The target is the sulfur carrier protein ThiS from an alphaproteobacterium, a small protein that carries sulfur on its C-terminal tail for thiamin synthesis. Its sequence is: MIIYLNGEERQVPAGTSLPELIGQLELDPRGVAVERNREIVMKSHWDQTILAEGDQLELVQFVGGG

The site lies on the exposed face of its β-sheet. One strand, L59 to F62, is mostly greasy and runs into the flexible tail of V63 and G64 to G66. Around it sit acidic residues (E8, E35, E58), a few basic ones (R10, R38), and hydrophobic neighbors such as L25, A33 and I40.

The binder is an antibody Fv, with a heavy chain (HC) and a light chain (LC), each numbered sequentially from its first residue. The starting sequence is: VH: QVQLVQSGAEVKKPGSSVKVSCKASGGSIIDFIPSWVRQAPGQGLEWMGWIFPRFGVINYAQKFQGRVIITADESSNTAYMELNSLKSEDTAVYYCAKVDLERTPNGVITFTLAFDIWGQGTMVTVSS VL: DIVLTQTPLSLPVSLGDQASISCRSSQSLLLSDGNNYLHWYLQKPGQSPKLLIYKASNRASGVPDRFSGSGSGTDFTLKISRVEAEDLGVYFCSQTVTPDNVTFGAGTKLELK

Backbone model:
Amino acid sequence: MIIYLNGEERQVPAGTSLPELIGQLELDPRGVAVERNREIVMKSHWDQTILAEGDQLELVQFVGGG
Amino acid sequence: QVQLVQSGAEVKKPGSSVKVSCKASGGSIIDFIPSWVRQAPGQGLEWMGWIFPRFGVINYAQKFQGRVIITADESSNTAYMELNSLKSEDTAVYYCAKVDLERTPNGVITFTLAFDIWGQGTMVTVSS
Amino acid sequence: DIVLTQTPLSLPVSLGDQASISCRSSQSLLLSDGNNYLHWYLQKPGQSPKLLIYKASNRASGVPDRFSGSGSGTDFTLKISRVEAEDLGVYFCSQTVTPDNVTFGAGTKLELK
Repeated sequence: MIIYLNGEERQVPAGTSLPELIGQLELDPRGVAVERNREIVMKSHWDQTILAEGDQLELVQFVGGG
Repeated sequence: QVQLVQSGAEVKKPGSSVKVSCKASGGSIIDFIPSWVRQAPGQGLEWMGWIFPRFGVINYAQKFQGRVIITADESSNTAYMELNSLKSEDTAVYYCAKVDLERTPNGVITFTLAFDIWGQGTMVTVSS
Repeated sequence: DIVLTQTPLSLPVSLGDQASISCRSSQSLLLSDGNNYLHWYLQKPGQSPKLLIYKASNRASGVPDRFSGSGSGTDFTLKISRVEAEDLGVYFCSQTVTPDNVTFGAGTKLELK
């Protein structure tokens, strides 16, 4: 399925969860903030967030990645 | 062409509060990381905190935790820093500053807190 | 807090001199992404600080190529190949390894002999 990560098209498996996407990007989840379709996704809700076709995600890591 | 313009100088008594404004032009405040740094006369720079308004994330320097409130208002394109319970040692020039967002090759947006644009500074004098 | 120690605190020069300013960190500023989160600023008299170098060696937009940054881990250097009058002022290093703990060096004043 197609999602938009920070304005760029990305193909992911159908049923991909938000934590799975964060893991695929090799991000430290402690330094990540997420907006999905212009709404903040609180970290306590990440496990319940399943991505859908056409989702517009803004992911920010506010420390240099690693 | 981003600019940050701060409110004018203030003279305050000990125990009072000050609220300094920082109006952005040439870009939207929600796309910056408005940050506050102060400089006492003849002294170095001291970071106070930052806000990422889009995500509602705020970090304060431990020294100022409980005394400083940093906010941003999208409709006026303005960030604010309020410092409470003022003391004479709070006499300083207060700067707002920003960083830009960066895109990594894997599509993630990041920032480094390298302050690329600074406001002109606001002198706050605390005296009895 | 990560402590940044700048040397010298005062650097008298003649115009046209080469100048070298050191910043030493109490902890490594090198993160796993391969970047050093050490930045340099110039504050001219009566002005706000201006970013010169970010991530140890990258010049900010509009900064002349006579400025260069180098170093990794705990030891960093800012060099000015030919000092001009507009370069006089106080130079600060800053570290941003974690988002909740930004610190600055005490500054190095570049001034005429």

Structures and outcomes alike were computed, not measured: each effect came from comparing the interface scores that a structure prediction model gave the designs. The model could not place the starting antibody on the target with confidence, so its contacts are unknown. Each design below was built on the current lead, which changed only when a design was predicted to do better.

The first design combined HC F111A, in CDR-H3, with LC P99S, in CDR-L3. It is predicted to bind more tightly than the start, and it became the current lead. With no reliable earlier pose, only the new contacts can be described. HC A111 paired backbone to backbone with the target's Q61 and lay against F62. LC S99 paired the same way with V63, and its side chain hydrogen-bonded to the backbone of G65. Perhaps the smaller side chains let both loops sit close to the strand, but the two edits were not separated.

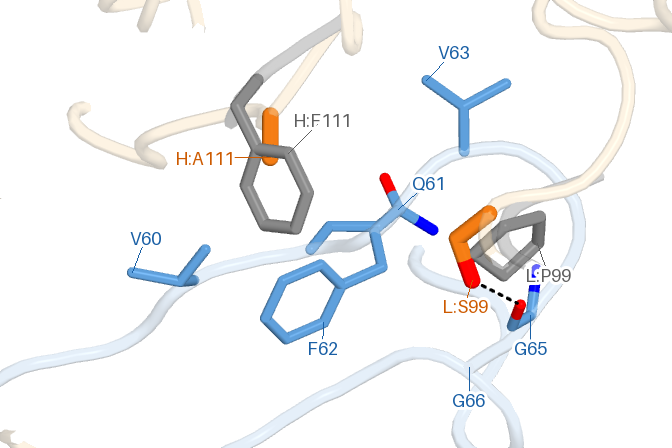
HC F111A and LC P99S beside the target's V60, Q61, F62, V63, G65 and G66, with old side chains gray, new ones orange and target residues blue. Only one of the repeated predictions is pictured each time, with dashes for its possible hydrogen bonds; the text goes by what most predictions agree on, which may be fewer bonds.

The next design made four edits: HC F52L and F55L in CDR-H2, and LC T96I and S99N in CDR-L3. It is predicted to bind more weakly, so the lead stood. In the lead, HC F52 covered the target's V60 and F62, while HC F55 reached A33, V34, E35, E58 and V60. LC T96 only grazed V63, and LC S99 held its hydrogen bonds to V63 and G65. The edited version had no trustworthy pose, so the loss cannot be assigned to any one edit. Leucine's smaller, non-aromatic side chain may have covered less of the surface.

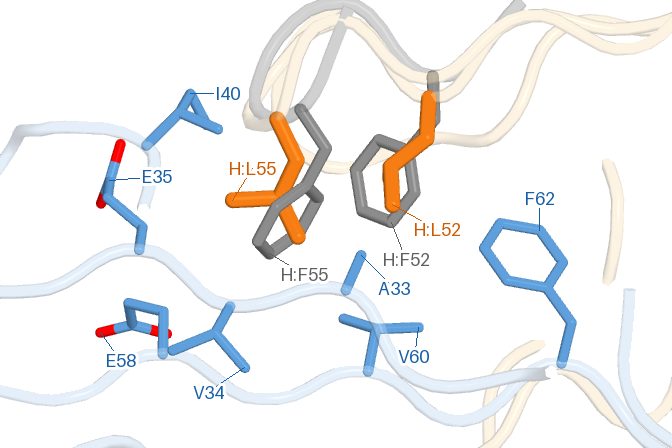
HC F52L and F55L near the target's A33, V34, E35, I40, E58, V60 and F62.

HC I33V, in CDR-H1, and HC G56R, in CDR-H2, came next as a pair. Together they are predicted to bind more tightly, and both were carried forward. I33 had made only slight contact with the target's F62, and V33 made no steady contact. At 56, glycine had little to offer I40, whereas arginine's long side chain lay across it. HC R54, unedited, also settled against E58. The added positive charge probably suits this acidic side of the target, though the pair was not split.

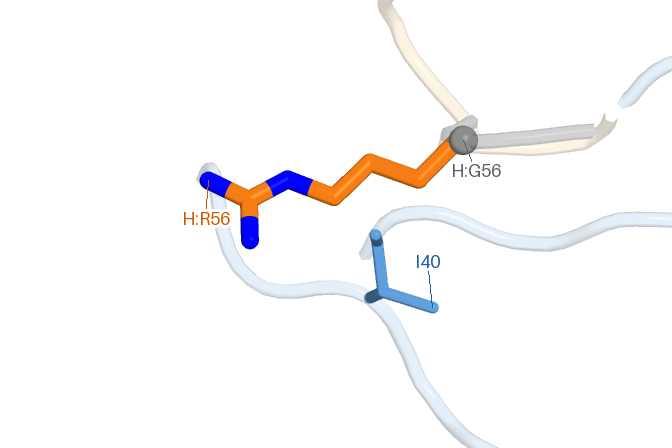
HC G56R beside the target's I40.

One design then paired HC F52M with HC L101M, the latter in CDR-H3. Its predicted binding was about level with the current lead, which was kept. M52 covered V60 and F62 just as F52 had. M101 gained contact with V60, where L101 had none that lasted, and HC N106 moved against L25. Those extra contacts brought no predicted gain, and the contacts do not say why.

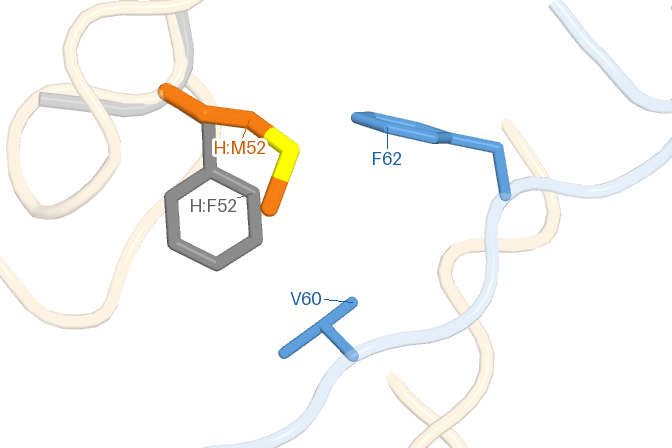
HC F52M over the target's V60 and F62.

Four heavy-chain edits followed: W50H and R54N in CDR-H2, with I109N and A111F in CDR-H3. This design is predicted to bind far more weakly, and the lead was unchanged. The lead's W50 lay on F62, and R54 formed a salt bridge with E35 while also touching E58. I109 sat against N6 and paired through its backbone with Q61, as did A111, which also touched F62. None of these contacts could be confirmed afterward, because the pose was no longer reliable. Removing a positive charge, adding polar groups and enlarging 111 could each have hurt; the design cannot say which mattered.

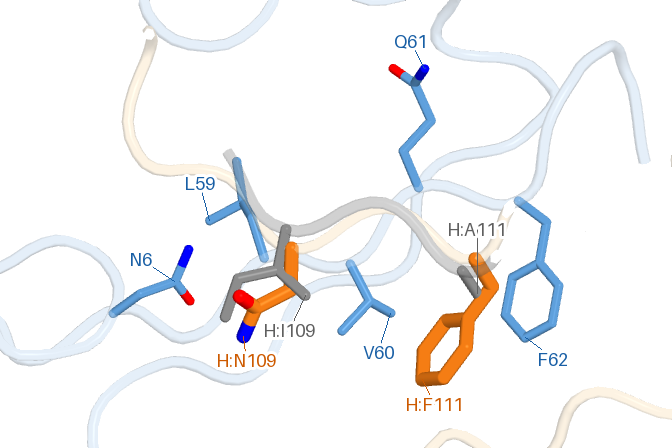
HC I109N and A111F near the target's N6, L59, V60, Q61 and F62.

LC Y37Q, in CDR-L1, was tried alone. It made essentially no difference to predicted binding, and the current lead was retained. Tyrosine and glutamine both lay against the target's V63. The aromatic ring therefore seems unnecessary here, presumably because glutamine's chain is long enough to keep the contact.

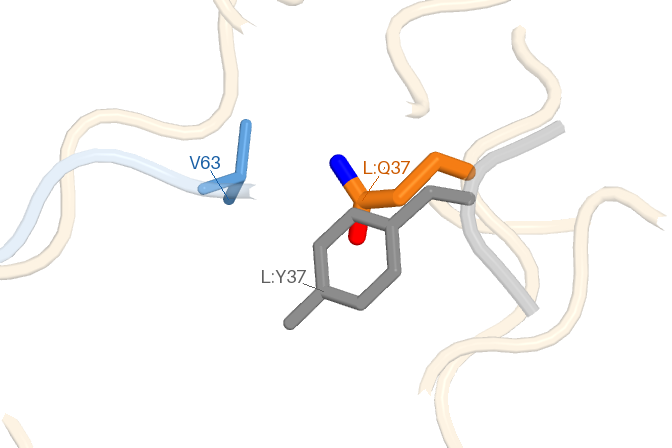
LC Y37Q beside the target's V63.

The following design joined HC R54N with HC N106D in CDR-H3. It is predicted to bind more weakly, so neither edit was kept. N54 lost the salt bridge to E35 and was left with light touches on E35 and I40. N106 had hydrogen-bonded through its own backbone to R10 and through its side chain to the backbone of L25; D106 kept only faint contact there. Losing the positive charge opposite two acids is a likely part of the cost, but the edits were made together.

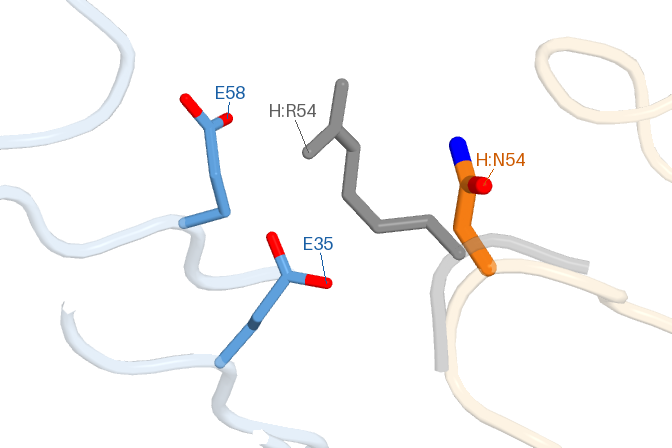
HC R54N near the target's E35 and E58.

HC P34S in CDR-H1, HC L113M in CDR-H3, LC Y37Q and LC D100S in CDR-L3 were then combined. The set is predicted to bind more tightly, and all four edits entered the current lead. HC 34 touched nothing steadily before or after. M113 reached the target's F62, which L113 had not. Q37 made a lighter contact with V63 than Y37 had, and LC 100 brushed G66 with either residue. The new methionine contact is the clearest change, and its flexible, greasy side chain may have helped. Y37Q alone had been neutral, but the other three edits were not isolated.

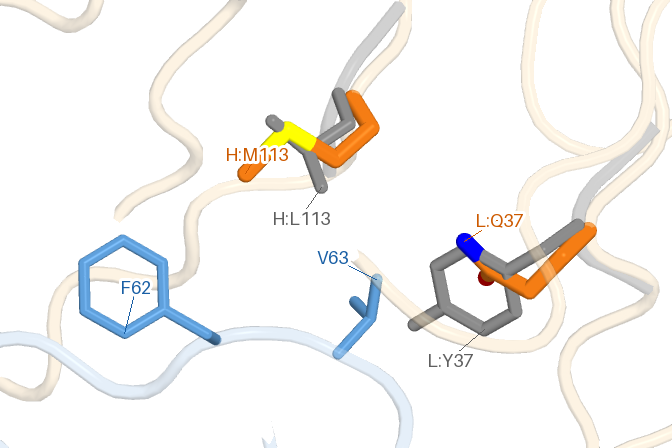
LC Y37Q and HC L113M near the target's F62 and V63.

HC L101M returned, this time by itself on the newer lead. It is predicted to bind more tightly and was carried forward. L101 had no steady partner, while M101 lightly touched V60. Against that, HC F55 lost its contact with L59. So small a trade does not really explain the improvement, though methionine's longer reach toward a hydrophobic residue is consistent with it.

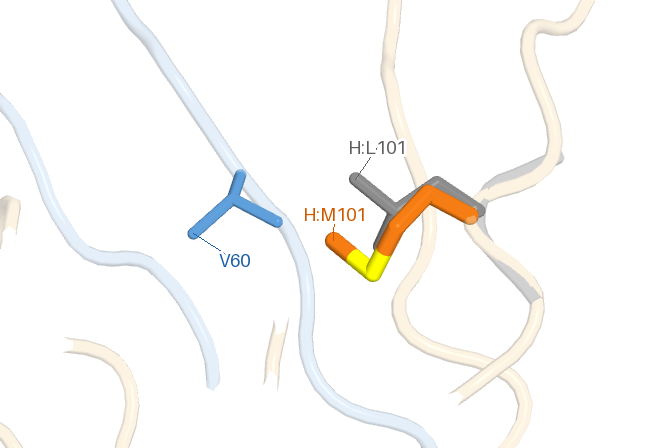
HC L101M near the target's V60.

HC V57L, at the end of CDR-H2, was the next single edit. It too is predicted to bind more tightly, and it joined the lead. Valine and leucine both lay against F62, but with leucine in place HC V33 came to rest on F62 as well. The larger greasy side chain probably covers this aromatic residue better.

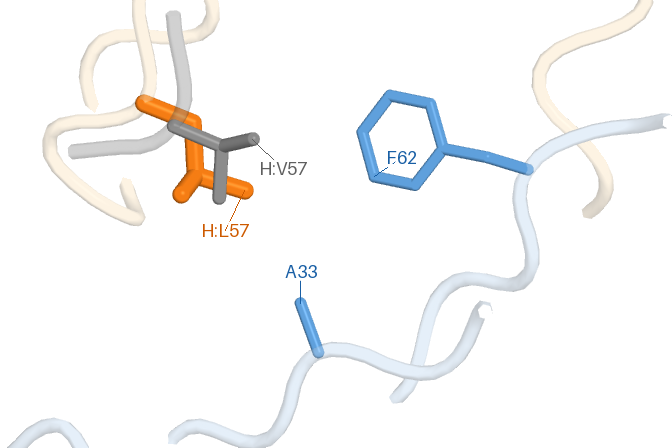
HC V57L near the target's A33 and F62.

HC F52M was then tested without a partner. Predicted binding hardly moved, and F52 stayed in the lead. Methionine covered V60 and F62 as phenylalanine had. The one new feature was unfavorable: HC D31 came near E58, placing two negative charges close together. Both side chains are large and hydrophobic, which may be why the swap was tolerated.

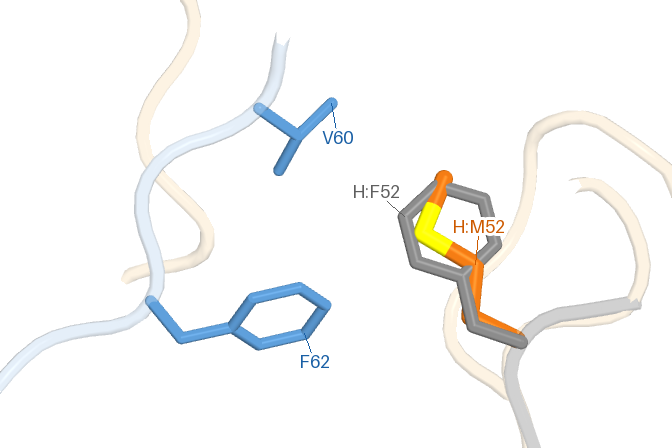
HC F52M over the target's V60 and F62.

HC I109Q changed a CDR-H3 residue facing N6 and V60. It is predicted to bind far more weakly, and I109 was kept. Q109 still paired with Q61 through the backbone but lost its side-chain contact with N6 and V60. Elsewhere, HC R103 gave up its hydrogen bond to the backbone of N6, and HC R54 drew near the target's R38, a like charge. The likeliest cause is a polar side chain placed where a greasy one had been in contact.

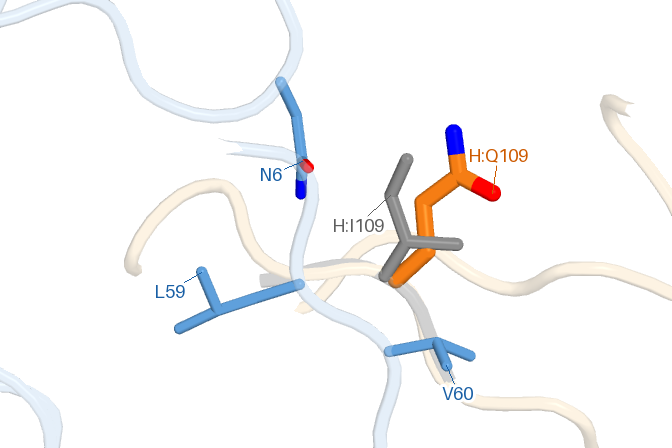
HC I109Q near the target's N6, L59 and V60.

The next design carried HC V33I, F52M and R56E with LC T98S in CDR-L3. It is predicted to bind more weakly, and the lead remained in place. I33 held F62 as V33 had, M52 kept F62 but lost V60, and E56 still lay on I40. S98 brushed V63 and G64 just as T98 did, and D31 again sat near E58. F52M had been neutral alone, so suspicion falls on the other edits or their combination. Reversing the charge at 56 beside an acidic surface is a plausible culprit, not a proven one.

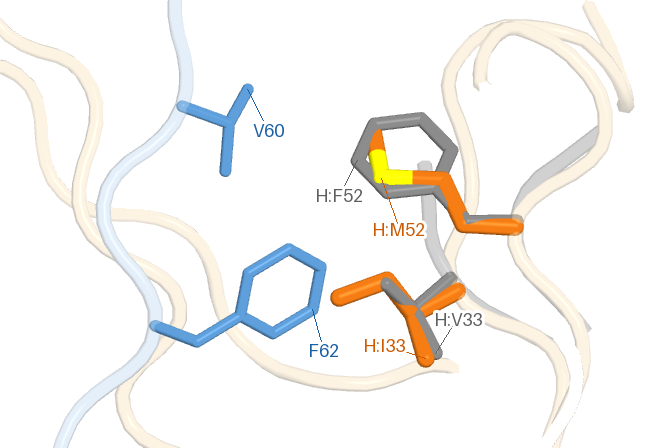
HC V33I and F52M near the target's V60 and F62.

HC R56W tested that position alone. It is predicted to bind more weakly, and R56 was retained. Tryptophan lay against I40 just as arginine had, so this contact does not account for the difference. Loss of the positive charge is the simplest inference.

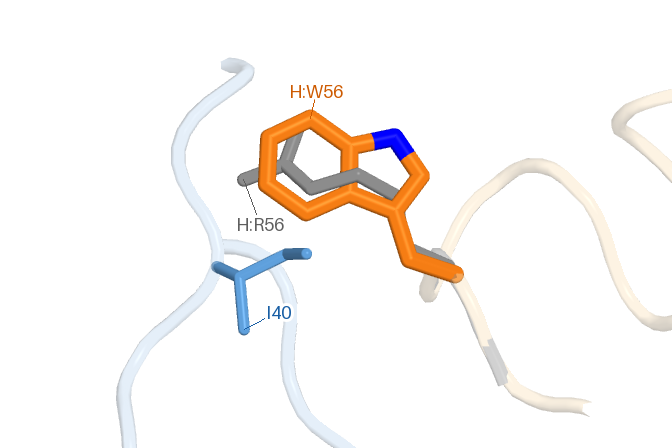
HC R56W beside the target's I40.

HC R54K kept the charge but changed the group carrying it. Even so, it is predicted to bind more weakly, and R54 stayed. Arginine had touched both E35 and E58 with a salt bridge to E35; lysine touched E35 and formed its salt bridge with E58 instead. Arginine's broader charged group may serve two neighboring acids better.

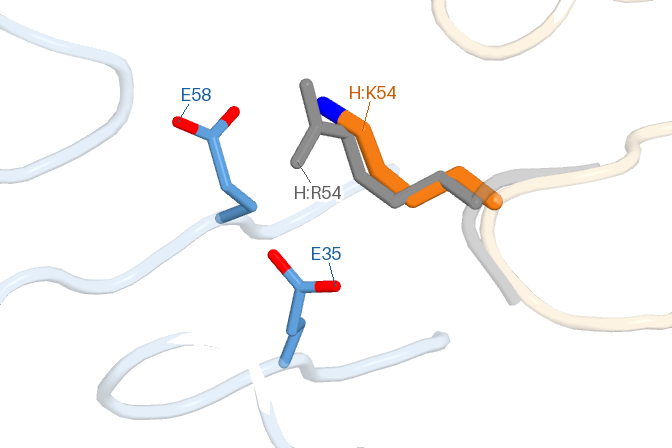
HC R54K between the target's E35 and E58.

HC I109F put an aromatic side chain where isoleucine had been. It is predicted to bind more weakly, so the lead held. F109 kept N6 and the backbone pairing with Q61 but lost V60. Its neighbor HC V108 shifted from L25 to L59 and V60. The bulkier ring probably fits this spot less well, displacing the loop around it.

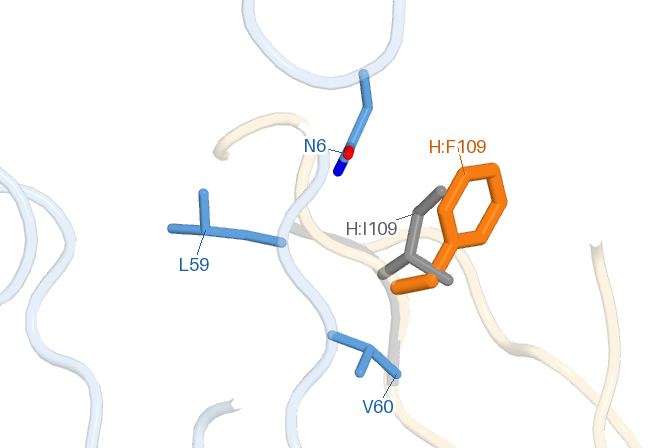
HC I109F near the target's N6, L59 and V60.

HC L57N replaced the leucine at 57 with a polar residue. It is predicted to bind more weakly, and L57 was kept. N57 merely grazed F62, and HC V33 lost its hold on F62 too. A short polar side chain is a poor match for a hydrophobic aromatic surface, which fits the result.

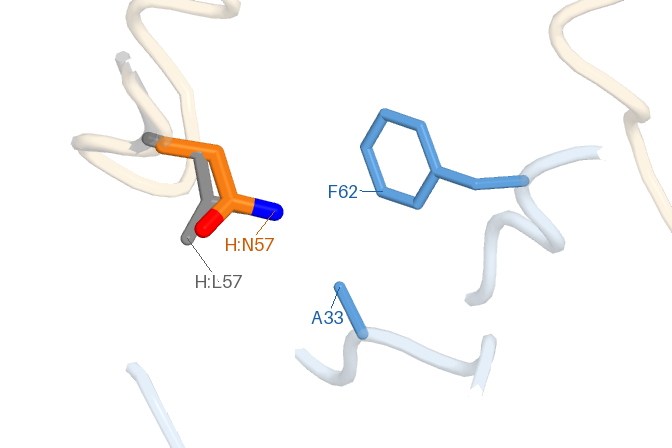
HC L57N near the target's A33 and F62.

The best design overall was therefore the lead that came out of HC V57L. It differs from the start by HC I33V, P34S, G56R, V57L, L101M, F111A and L113M, and LC Y37Q, P99S and D100S. It is predicted to bind far more tightly than the start, with a confidently modelled interface. Its sequence is: VH: QVQLVQSGAEVKKPGSSVKVSCKASGGSIIDFVSSWVRQAPGQGLEWMGWIFPRFRLINYAQKFQGRVIITADESSNTAYMELNSLKSEDTAVYYCAKVDMERTPNGVITATMAFDIWGQGTMVTVSS VL: DIVLTQTPLSLPVSLGDQASISCRSSQSLLLSDGNNQLHWYLQKPGQSPKLLIYKASNRASGVPDRFSGSGSGTDFTLKISRVEAEDLGVYFCSQTVTSSNVTFGAGTKLELK

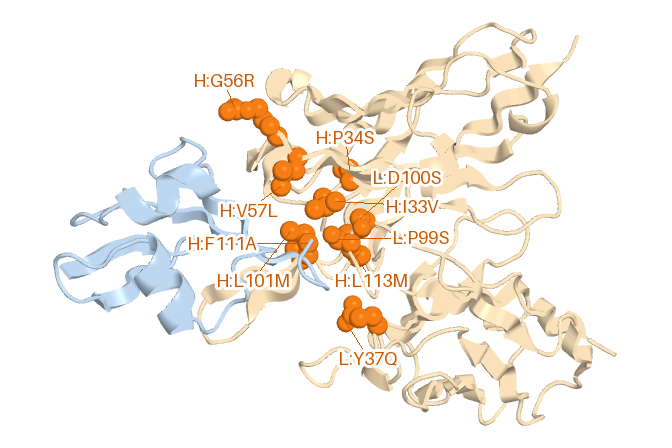
The whole final complex, with the target pale blue, the binder pale orange and the side chains that differ from the start shown as orange spheres.

What the predictions favor for this target is a greasy center, a positively charged edge and close backbone pairing. The center is the target's V60 and F62, covered from CDR-H2 by HC W50, F52, F55 and L57. Position 52 accepts phenylalanine or methionine; 57 favors leucine over valine, and either over a polar asparagine. In CDR-H3, position 109 wants isoleucine: glutamine was much worse and phenylalanine also lost ground. Methionine at 101 helped in one background and was neutral alongside F52M in an earlier one.

At the edge, HC R54 faces E35 and E58, and even lysine was a poorer substitute. Arginine also looks best at 56, where tryptophan and, within a group of edits, glutamate did worse despite still touching I40. HC R103 adds a salt bridge to E8 and a hydrogen bond to the backbone of N6, though it was never varied.

Along the strand and tail, HC A111 and LC S99 pair with the target's backbone. Small residues seem to suit both positions, but they were only ever changed together with others, so that lesson is tentative. The main things to avoid are polar side chains against V60 and F62, loss of positive charge near E35 and E58, and extra bulk at HC 109. Contact alone is a weak guide: several edits kept their contacts and were still predicted to bind more weakly.